Biochemist: Which surface of the target does this nanobody cover? The target is a DUF5678 domain-containing protein from Chloroflexota.

Target sequence: MVMQLAVNELTVAQLEHVAREKNTTPQRLAEQAIREFLRSEARRTMQREMNTFFQLHARLLEDYSGQYVAIHQGKLVDHDSDQLALYQRVDRRYRNTPVLIKQVLANPEEEYTFRSPTLEGAS

Starting nanobody: QVKLEESGGGLVQAGGSLRLSCAASGSTSSIFIVGWFRQAPGKEREFVADIVIGSDITYYADSVKGRFTIYRDNYKNTVYLQMNSLKPEDTAVYYCNALLRPGTPGYWGQGTQVTVSS

This is the structural model for those sequences.
């Protein structure tokens, strides 16, 4: 499905200028910018679900240690020891709807972001 | 600086499966989005799927939805693309992309070839 958006002439001119500087097209530049914005919005709206995960964590650790849990609208809605199976079920059930998926580990903030290893050793 | 290394590509018959891996190293703690793009010969690079790190919300191109699944390993700085029910039109070089913050150029891997024979 392709949607057409009306964009102000000044904005189009700015897109064309930046697209030439980046050796791309105004359409590709706009699509990337919109994608990045929408992903940022999804991340911001997930803060409530992250807070729910933190609040439930002790209970989740008792029942589902090592498993993956899905949190939606402030509630645990699914879990599975098989991460791929959980992702596939959530994707089908909650189409186009943000759902938090987290592994239940002893440290609830572990795996929140990618880790930057310090140094594993010389070389 | 962030380095991305793709692996898991290869030759597979139509209907088969492959799992691609994108391993991130370096200053990775600020990675915001990891995604997969693909480029077939003579075509423009196109979006396949991405995942928002932390919340693990996922998005898919219509052409792969229901067949491909993107997910990540909580113990490793690695994002996977599980590709099932592969078709000849999925043949392409698959590139991993990582974005650290909105509006900045991201990091790209070198690509891994996926070839689906009929």
């Amino acid at each position: 499905m392709v949607m057409q958006l009306a964009v102000n002439e000044l904005t189009v001119a700015q897109l064309e200028h930046v697209a030439r500087e980046k050796n791309t097209t105004p359409q590709r530049l706009a699509e990337q910018a919109i994608r990045e914005f929408l992903r940022s919005e999804a991340r911001r709206t997930m803060q409530r679900e992250m807070n729910t995960f933190f609040q439930l964590h002790a209970r989740l650790l008792e029942d589902y240690s090592g498993q993956y849990v899905a949190i939606h609208q402030g509630k645990l809605v699914d879990h599975d020891s098989d991460q791929l199976a959980l992702y596939q079920r959530v994707d089908r059930r909650y189409r186009n709807t943000p759902v938090l998926i987290k592994q239940v580990l002893a440290n609830p903030e572990e795996e929140y972001t990618f880790r930057s290893p310090t140094l594993e050793g010389a070389s | 600086q962030v380095k991305l290394e793709e692996s898991g590509g290869g030759l597979v018959q139509a209907g088969g499966s492959l799992r691609l891996s994108c391993a991130a190293s370096g200053s990775t703690s600020s990675i915001f989005i990891v995604g997969w793009f693909r480029q077939a010969p003579g075509k423009e690079r196109e979006f396949v799927a991405d995942i928002v790190i932390g919340s693990d919300i996922t998005y898919y191109a219509d052409s792969v939805k229901g067949r491909f699944t993107i997910y990540r390993d909580n113990y490793k700085n690695t994002v996977y693309l599980q590709m099932n029910s592969l078709k000849p039109e999925d043949t392409a070089v698959y590139y991993c992309n990582a974005l650290l913050r909105p509006g900045t150029p991201g990091y790209w891997g070198q690509g891994t070839q996926v070839t689906v024979s009929s």

Structural biologist: It covers an arginine-rich helix, a second helix bearing Leu84 and Tyr87, and an extended stretch around Phe114. Numbering is sequential along each chain, with no antibody scheme. Every structure and binding outcome here is a prediction, with nothing measured.

Biochemist: The binder's Ile51, in CDR2, rests against target Tyr87. Where does Ile51Phe land relative to the starting design?

Structural biologist: Below it in the predictions, so the start remains the working design. The variant has no reliable placement on the target. Perhaps the ring is too bulky for the space isoleucine fills.

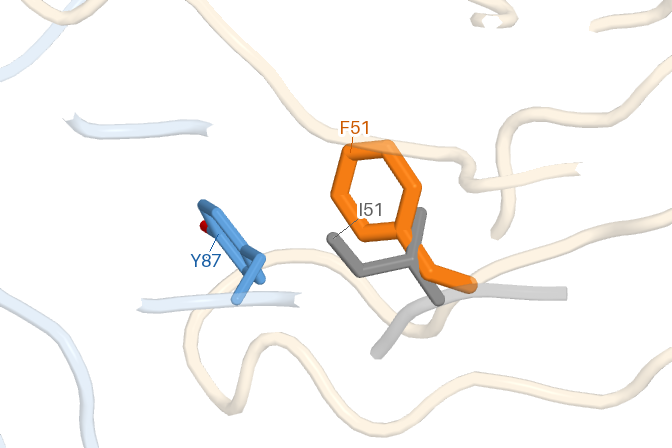
Ile51Phe beside target Tyr87, with the old side chain gray, the new one orange and target residues blue. These views use one predicted model apiece and draw its polar contacts as dashes; only those that persist from model to model count as bonds in the text.

Biochemist: Does Ser27Pro/Tyr59Thr make a better binder? Ser27 in CDR1 grazes target Ser116, and Tyr59 in CDR2 lies against target Arg39.

Structural biologist: No, a worse one by prediction, with no convincing bound arrangement. Threonine may cover the arginine less well than an aromatic ring, or proline may distort CDR1. The pair doesn't separate those possibilities.

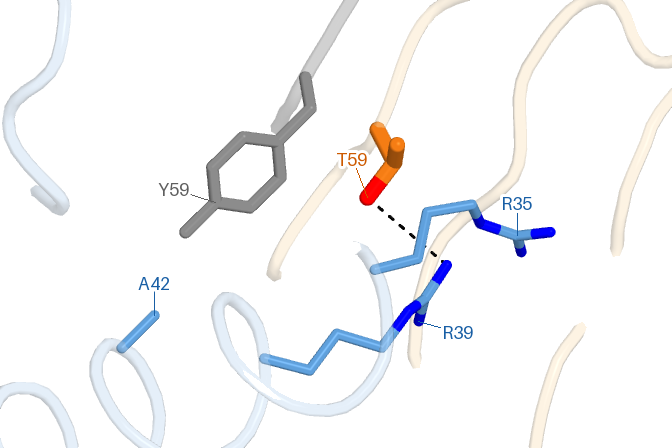
Tyr59Thr with target Arg35, Arg39 and Ala42.

Biochemist: Ser29 in CDR1 brushes target Thr113, Phe114 and Ser116. Does Ser29Asp hurt or help?

Structural biologist: Neither, as modelled, and serine stays. Aspartate still skims Thr113 and Phe114, while the binder's Ile57 leaves target Pro98. The new charge apparently finds no partner at this edge.

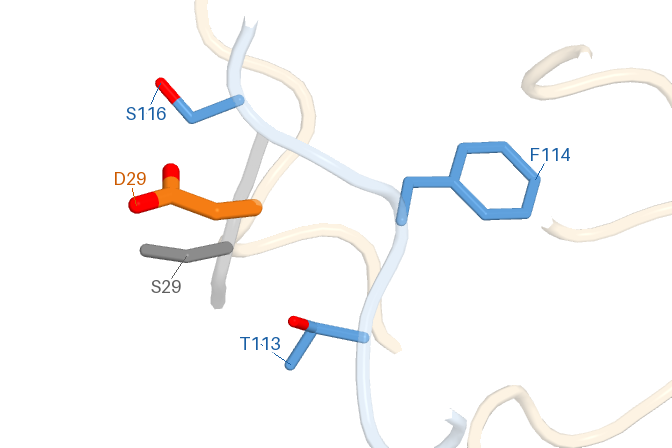
Ser29Asp with target Thr113, Phe114 and Ser116.

Biochemist: Ile33 in CDR1 leans on target Arg39, and the backbone of Gly103 in CDR3 hydrogen-bonds to target Glu36. Suppose I say Ile33Pro/Gly103Ser impairs recognition. True?

Structural biologist: True, according to the prediction, and the complex becomes uncertain. Proline removes a backbone hydrogen-bond donor and serine restricts a formerly flexible position, so either could disturb its loop.

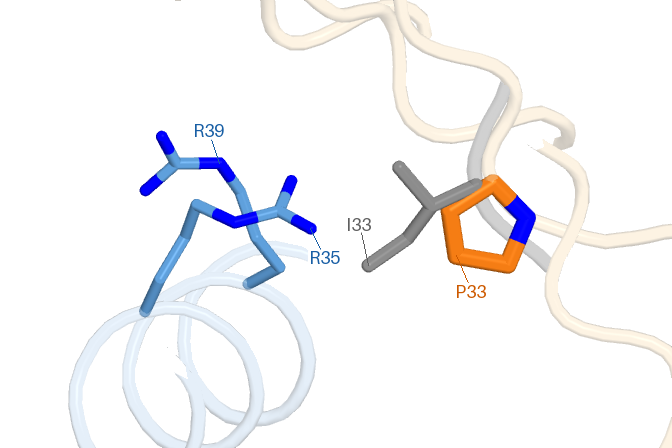
Ile33Pro laid onto the earlier design's pose, with target Arg35 and Arg39.

Biochemist: At that same contact with Arg39, does Ile33Val bind more tightly or more loosely?

Structural biologist: More tightly, the prediction says, and it becomes the working design. Valine keeps the contact. Nearby, the binder's Leu99 settles against target Arg35 while its Phe47 comes away. A shorter branched side chain may let the binder seat better on this helix.

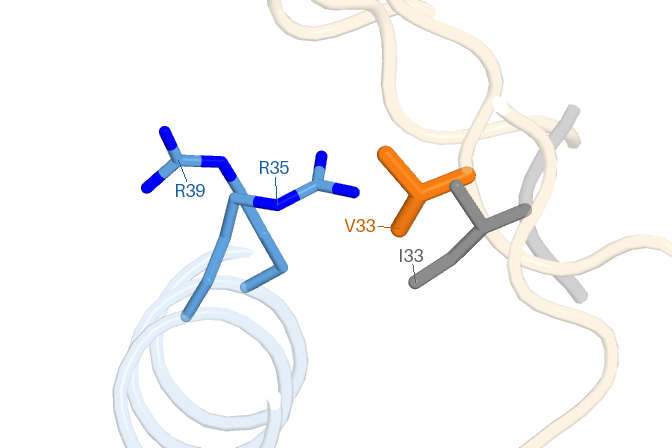
Ile33Val with target Arg35 and Arg39.

Biochemist: Ser55 in CDR2 now only brushes target Leu100 and Ile101. Does Ser55Glu favor binding or disfavor it?

Structural biologist: It is predicted to favor it, and joins Val33 in the working design. Glutamate lies against target Arg43 and Met50, forms a salt bridge with Arg43 and hydrogen-bonds to Tyr112. Its reach and charge seem to outweigh the binder's Val34 leaving Phe114 and its Val52 leaving Arg43.

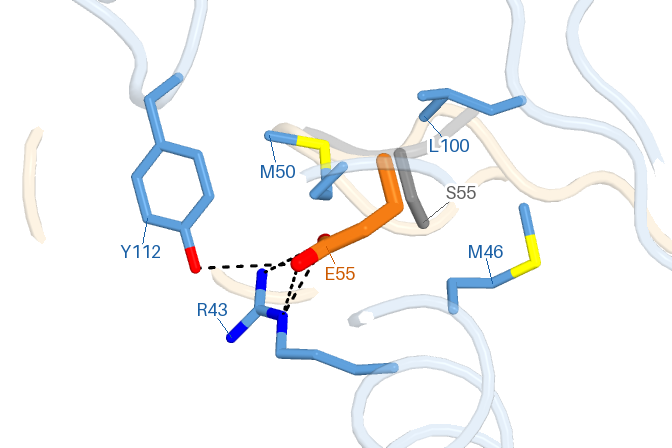
Ser55Glu with target Arg43, Met46, Met50, Leu100 and Tyr112.

Biochemist: Asp50 in CDR2 forms salt bridges with target Arg35 and Arg39. Where does Asp50Asn land against the working design?

Structural biologist: Far below it in the predictions, with no dependable binding orientation. Asparagine is nearly the same size but neutral, which suggests that these arginines need a negative charge between them.

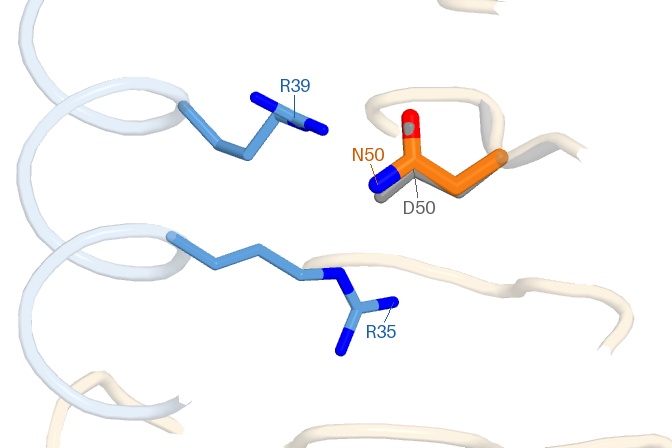
Asp50Asn laid onto the earlier design's pose, with target Arg35 and Arg39.

Biochemist: Does Ser29Pro/Thr104Ile improve the binder? Ser29 skims target Thr113, Phe114 and Ser116, and Thr104 in CDR3 skims target Gln32 and Glu36.

Structural biologist: No, it is predicted to be far worse, and its placement is unresolved. Losing such light contacts hardly explains that. Proline might bend CDR1 unfavorably, but the isoleucine could also contribute.

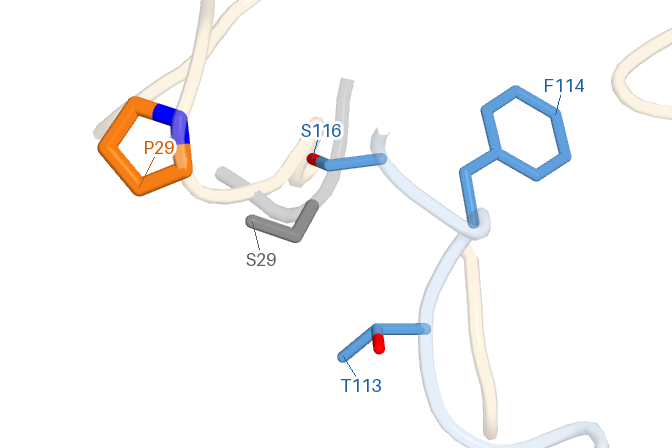
Ser29Pro laid onto the earlier design's pose, with target Thr113, Phe114 and Ser116.

Biochemist: The binder's Glu55 touches target Met50, pairs with Arg43 and hydrogen-bonds to Tyr112. Does Glu55Leu help or hurt?

Structural biologist: It hurts predicted binding, so glutamate stays. Leucine fits against Arg43, Met50 and Leu100, and the binder's Asn74 gains a hydrogen bond to target Tyr68. But glutamate's salt bridge and hydrogen bond are gone, and nonpolar contact apparently cannot replace them.

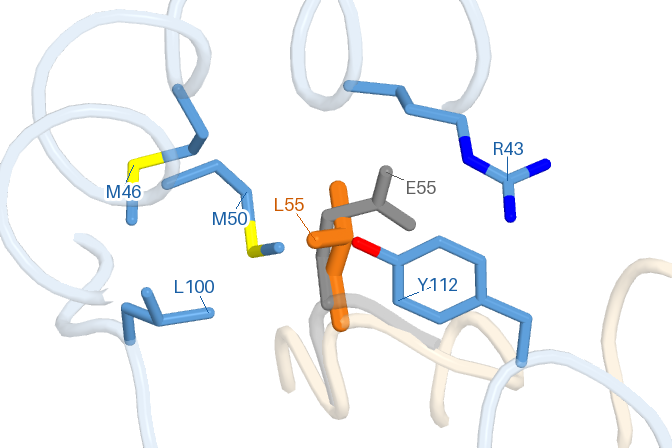
Glu55Leu with target Arg43, Met46, Met50, Leu100 and Tyr112.

Biochemist: Gly35 in CDR1 makes no lasting contact with the target. Would it be true to say Gly35Ile impairs recognition?

Structural biologist: Yes, recognition is expected to suffer. Isoleucine only grazes target Arg39. The binder's Phe32 loses Arg39 and Ser40, and its Phe37 loses Arg35, though its Ile57 gains Arg43 and its Arg72 gains Phe114. The added bulk probably shifts how the binder meets the helix.

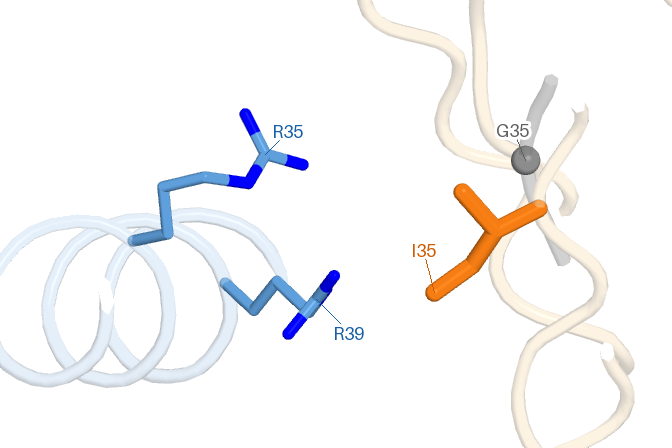
Gly35Ile with target Arg35 and Arg39.

Biochemist: Gly54 in CDR2 hydrogen-bonds through its backbone to target Lys102 and to the backbone of target Tyr112. Is binding tighter or looser with Gly54Arg?

Structural biologist: Much looser, as computed. Arginine merely brushes Met50 and Tyr112, and both hydrogen bonds disappear. Contacts also reshuffle along the arginine-rich helix, with the binder's Asp50 packing less closely on Arg39. Glycine probably permits a close backbone approach that a long side chain prevents.

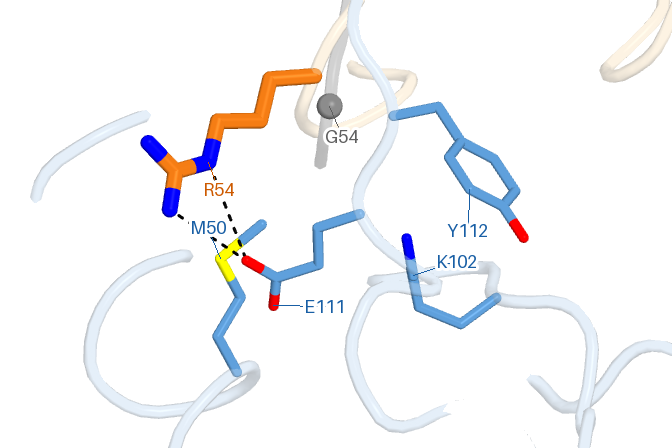
Gly54Arg with target Met50, Lys102, Glu111 and Tyr112.

Biochemist: Asp56 in CDR2 hydrogen-bonds to target Tyr87 and sits near the like charge of target Glu111. Does Asp56Pro favor binding?

Structural biologist: The prediction disfavors it. Proline rests on Tyr87 without the hydrogen bond, while the binder's Val34 regains Phe114 and its Arg72 engages Tyr112. Removing the repulsion seems insufficient when it costs that bond and stiffens the loop.

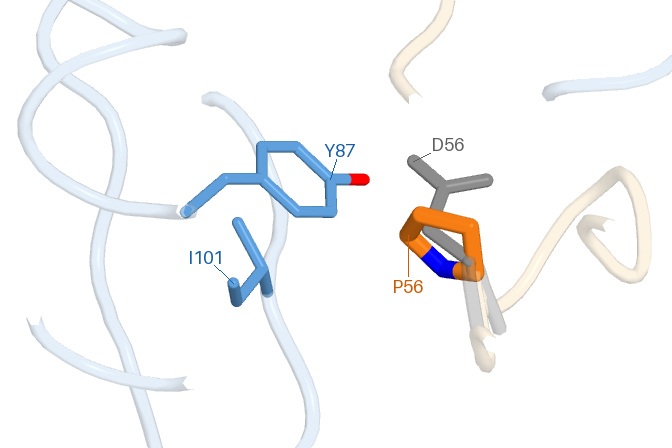
Asp56Pro with target Tyr87 and Ile101.

Biochemist: In CDR3, Leu99 lies against target Gln32, Arg35 and Glu36, and Thr104 grazes Gln32 and Glu36. Where does Leu99Phe/Thr104Asp land?

Structural biologist: On par in the predictions, so it isn't carried forward. Phenylalanine keeps Arg35 and Glu36, and aspartate just skims Glu36. The binder's Val34 reaches Phe114, its Glu55 reaches Leu100 and its Thr58 hydrogen-bonds to Asp91, yet these additions bring no net gain.

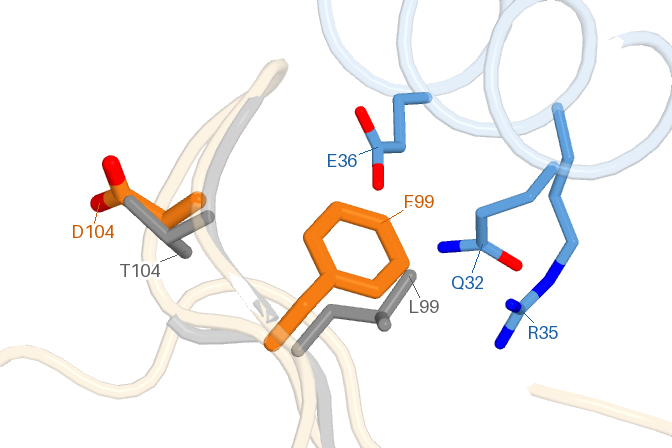
Leu99Phe/Thr104Asp with target Gln32, Arg35 and Glu36.

Biochemist: Does Thr104Tyr alone, replacing that light touch on Gln32 and Glu36, make a better binder?

Structural biologist: No, it is modelled as about the same, and threonine stays. Tyrosine only brushes target Glu36, so the ring presumably finds little surface to use.

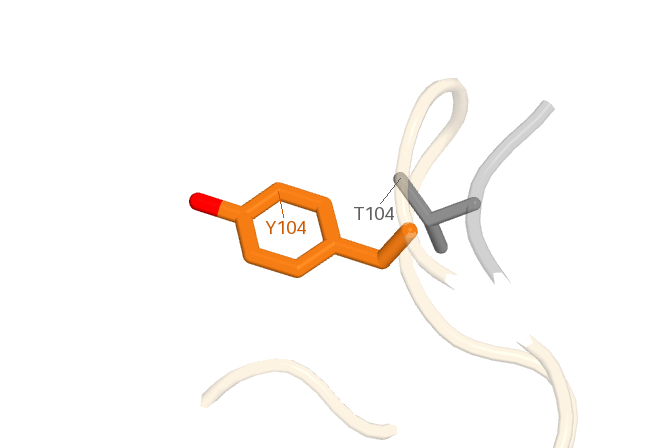
Thr104Tyr, with no target residue close enough to be drawn.

Biochemist: Does Asp56Gly/Arg101Ser hurt or help? The binder's Asp56 bonds to target Tyr87 near Glu111, and its Arg101, in CDR3, grazes target Glu36.

Structural biologist: It helps greatly in the prediction, and both changes enter the working design. Gly56 hydrogen-bonds to Tyr87 through its backbone, while Ser101 still only grazes Glu36. The binder's Glu55 gains a backbone-to-backbone bond with target Ile101, its Arg72 gains a bond to Gln83, and its Val34 returns to Phe114, though its Ile53 loses a backbone bond to Arg43.

Unlike proline, glycine removes the charge while keeping flexibility and a bond to Tyr87. That is a plausible reason, but Ser101 may share the credit.

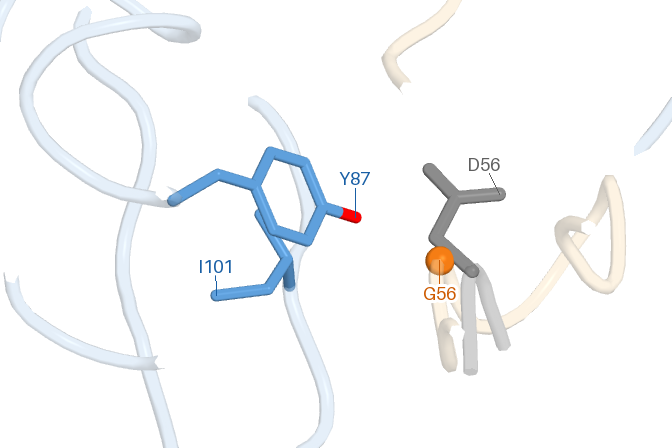
Asp56Gly with target Tyr87 and Ile101.

Biochemist: The binder's Ser29 brushes the target from Thr113 to Ser116, and its Val33 rests on Arg39. Say I claim Ser29Leu/Val33Ile impairs recognition. True?

Structural biologist: True, as predicted, so the working design stands. Leucine remains peripheral and isoleucine still touches Arg39. The binder's Ile53 regains its bond to Arg43, but its Gly54 loses the backbone bond to Tyr112, and its Arg72 loses bonds to Gln83 and Ile101. This fits the earlier preference for valine, although leucine's part cannot be separated.

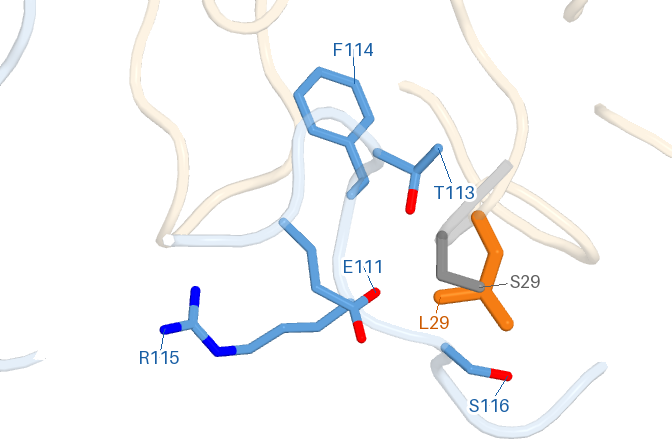
Ser29Leu with target Glu111, Thr113, Phe114, Arg115 and Ser116.

Biochemist: Which design is best overall?

Structural biologist: The one carrying Ile33Val/Ser55Glu/Asp56Gly/Arg101Ser. It is predicted to bind far better than the start, with a confidently modelled interface.

Final nanobody: QVKLEESGGGLVQAGGSLRLSCAASGSTSSIFVVGWFRQAPGKEREFVADIVIGEGITYYADSVKGRFTIYRDNYKNTVYLQMNSLKPEDTAVYYCNALLSPGTPGYWGQGTQVTVSS

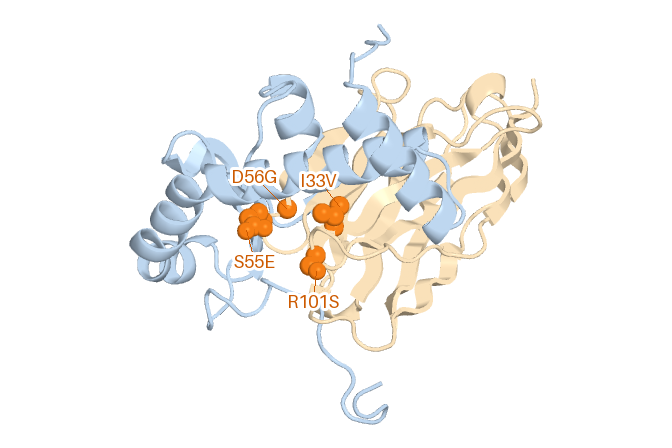
The whole final complex, with the target pale blue, the binder pale orange and side chains that differ from the start as orange spheres.

Biochemist: So what does this target want from a binder?

Structural biologist: The predictions favor acids placed against its arginines: binder Asp50 for Arg35 and Arg39, and Glu55 for Arg43. Around Arg39 they favor a compact Val33 and glycine at binder position 35, with Phe32 and Tyr59 supplying aromatic cover. In CDR2 they favor Ile51 over a ring, and Gly54 for backbone pairing with target Tyr112. Gly56, bonding to target Tyr87, is favored together with Ser101.

The modelled interface also relies on binder Ala24, Thr28, Ile31, Val34 and Ile53 surrounding target Phe114, and on framework Thr69 and Tyr71 covering target Leu84 and Tyr87, although none of those positions is varied here.

The predictions argue against neutralizing binder positions 50 or 55 and against bulk at 35, 51 or 54. Every design that adds a proline is predicted to be worse, though most carry another change too. The peripheral positions 29 and 104 show no predicted gain from the side chains tried.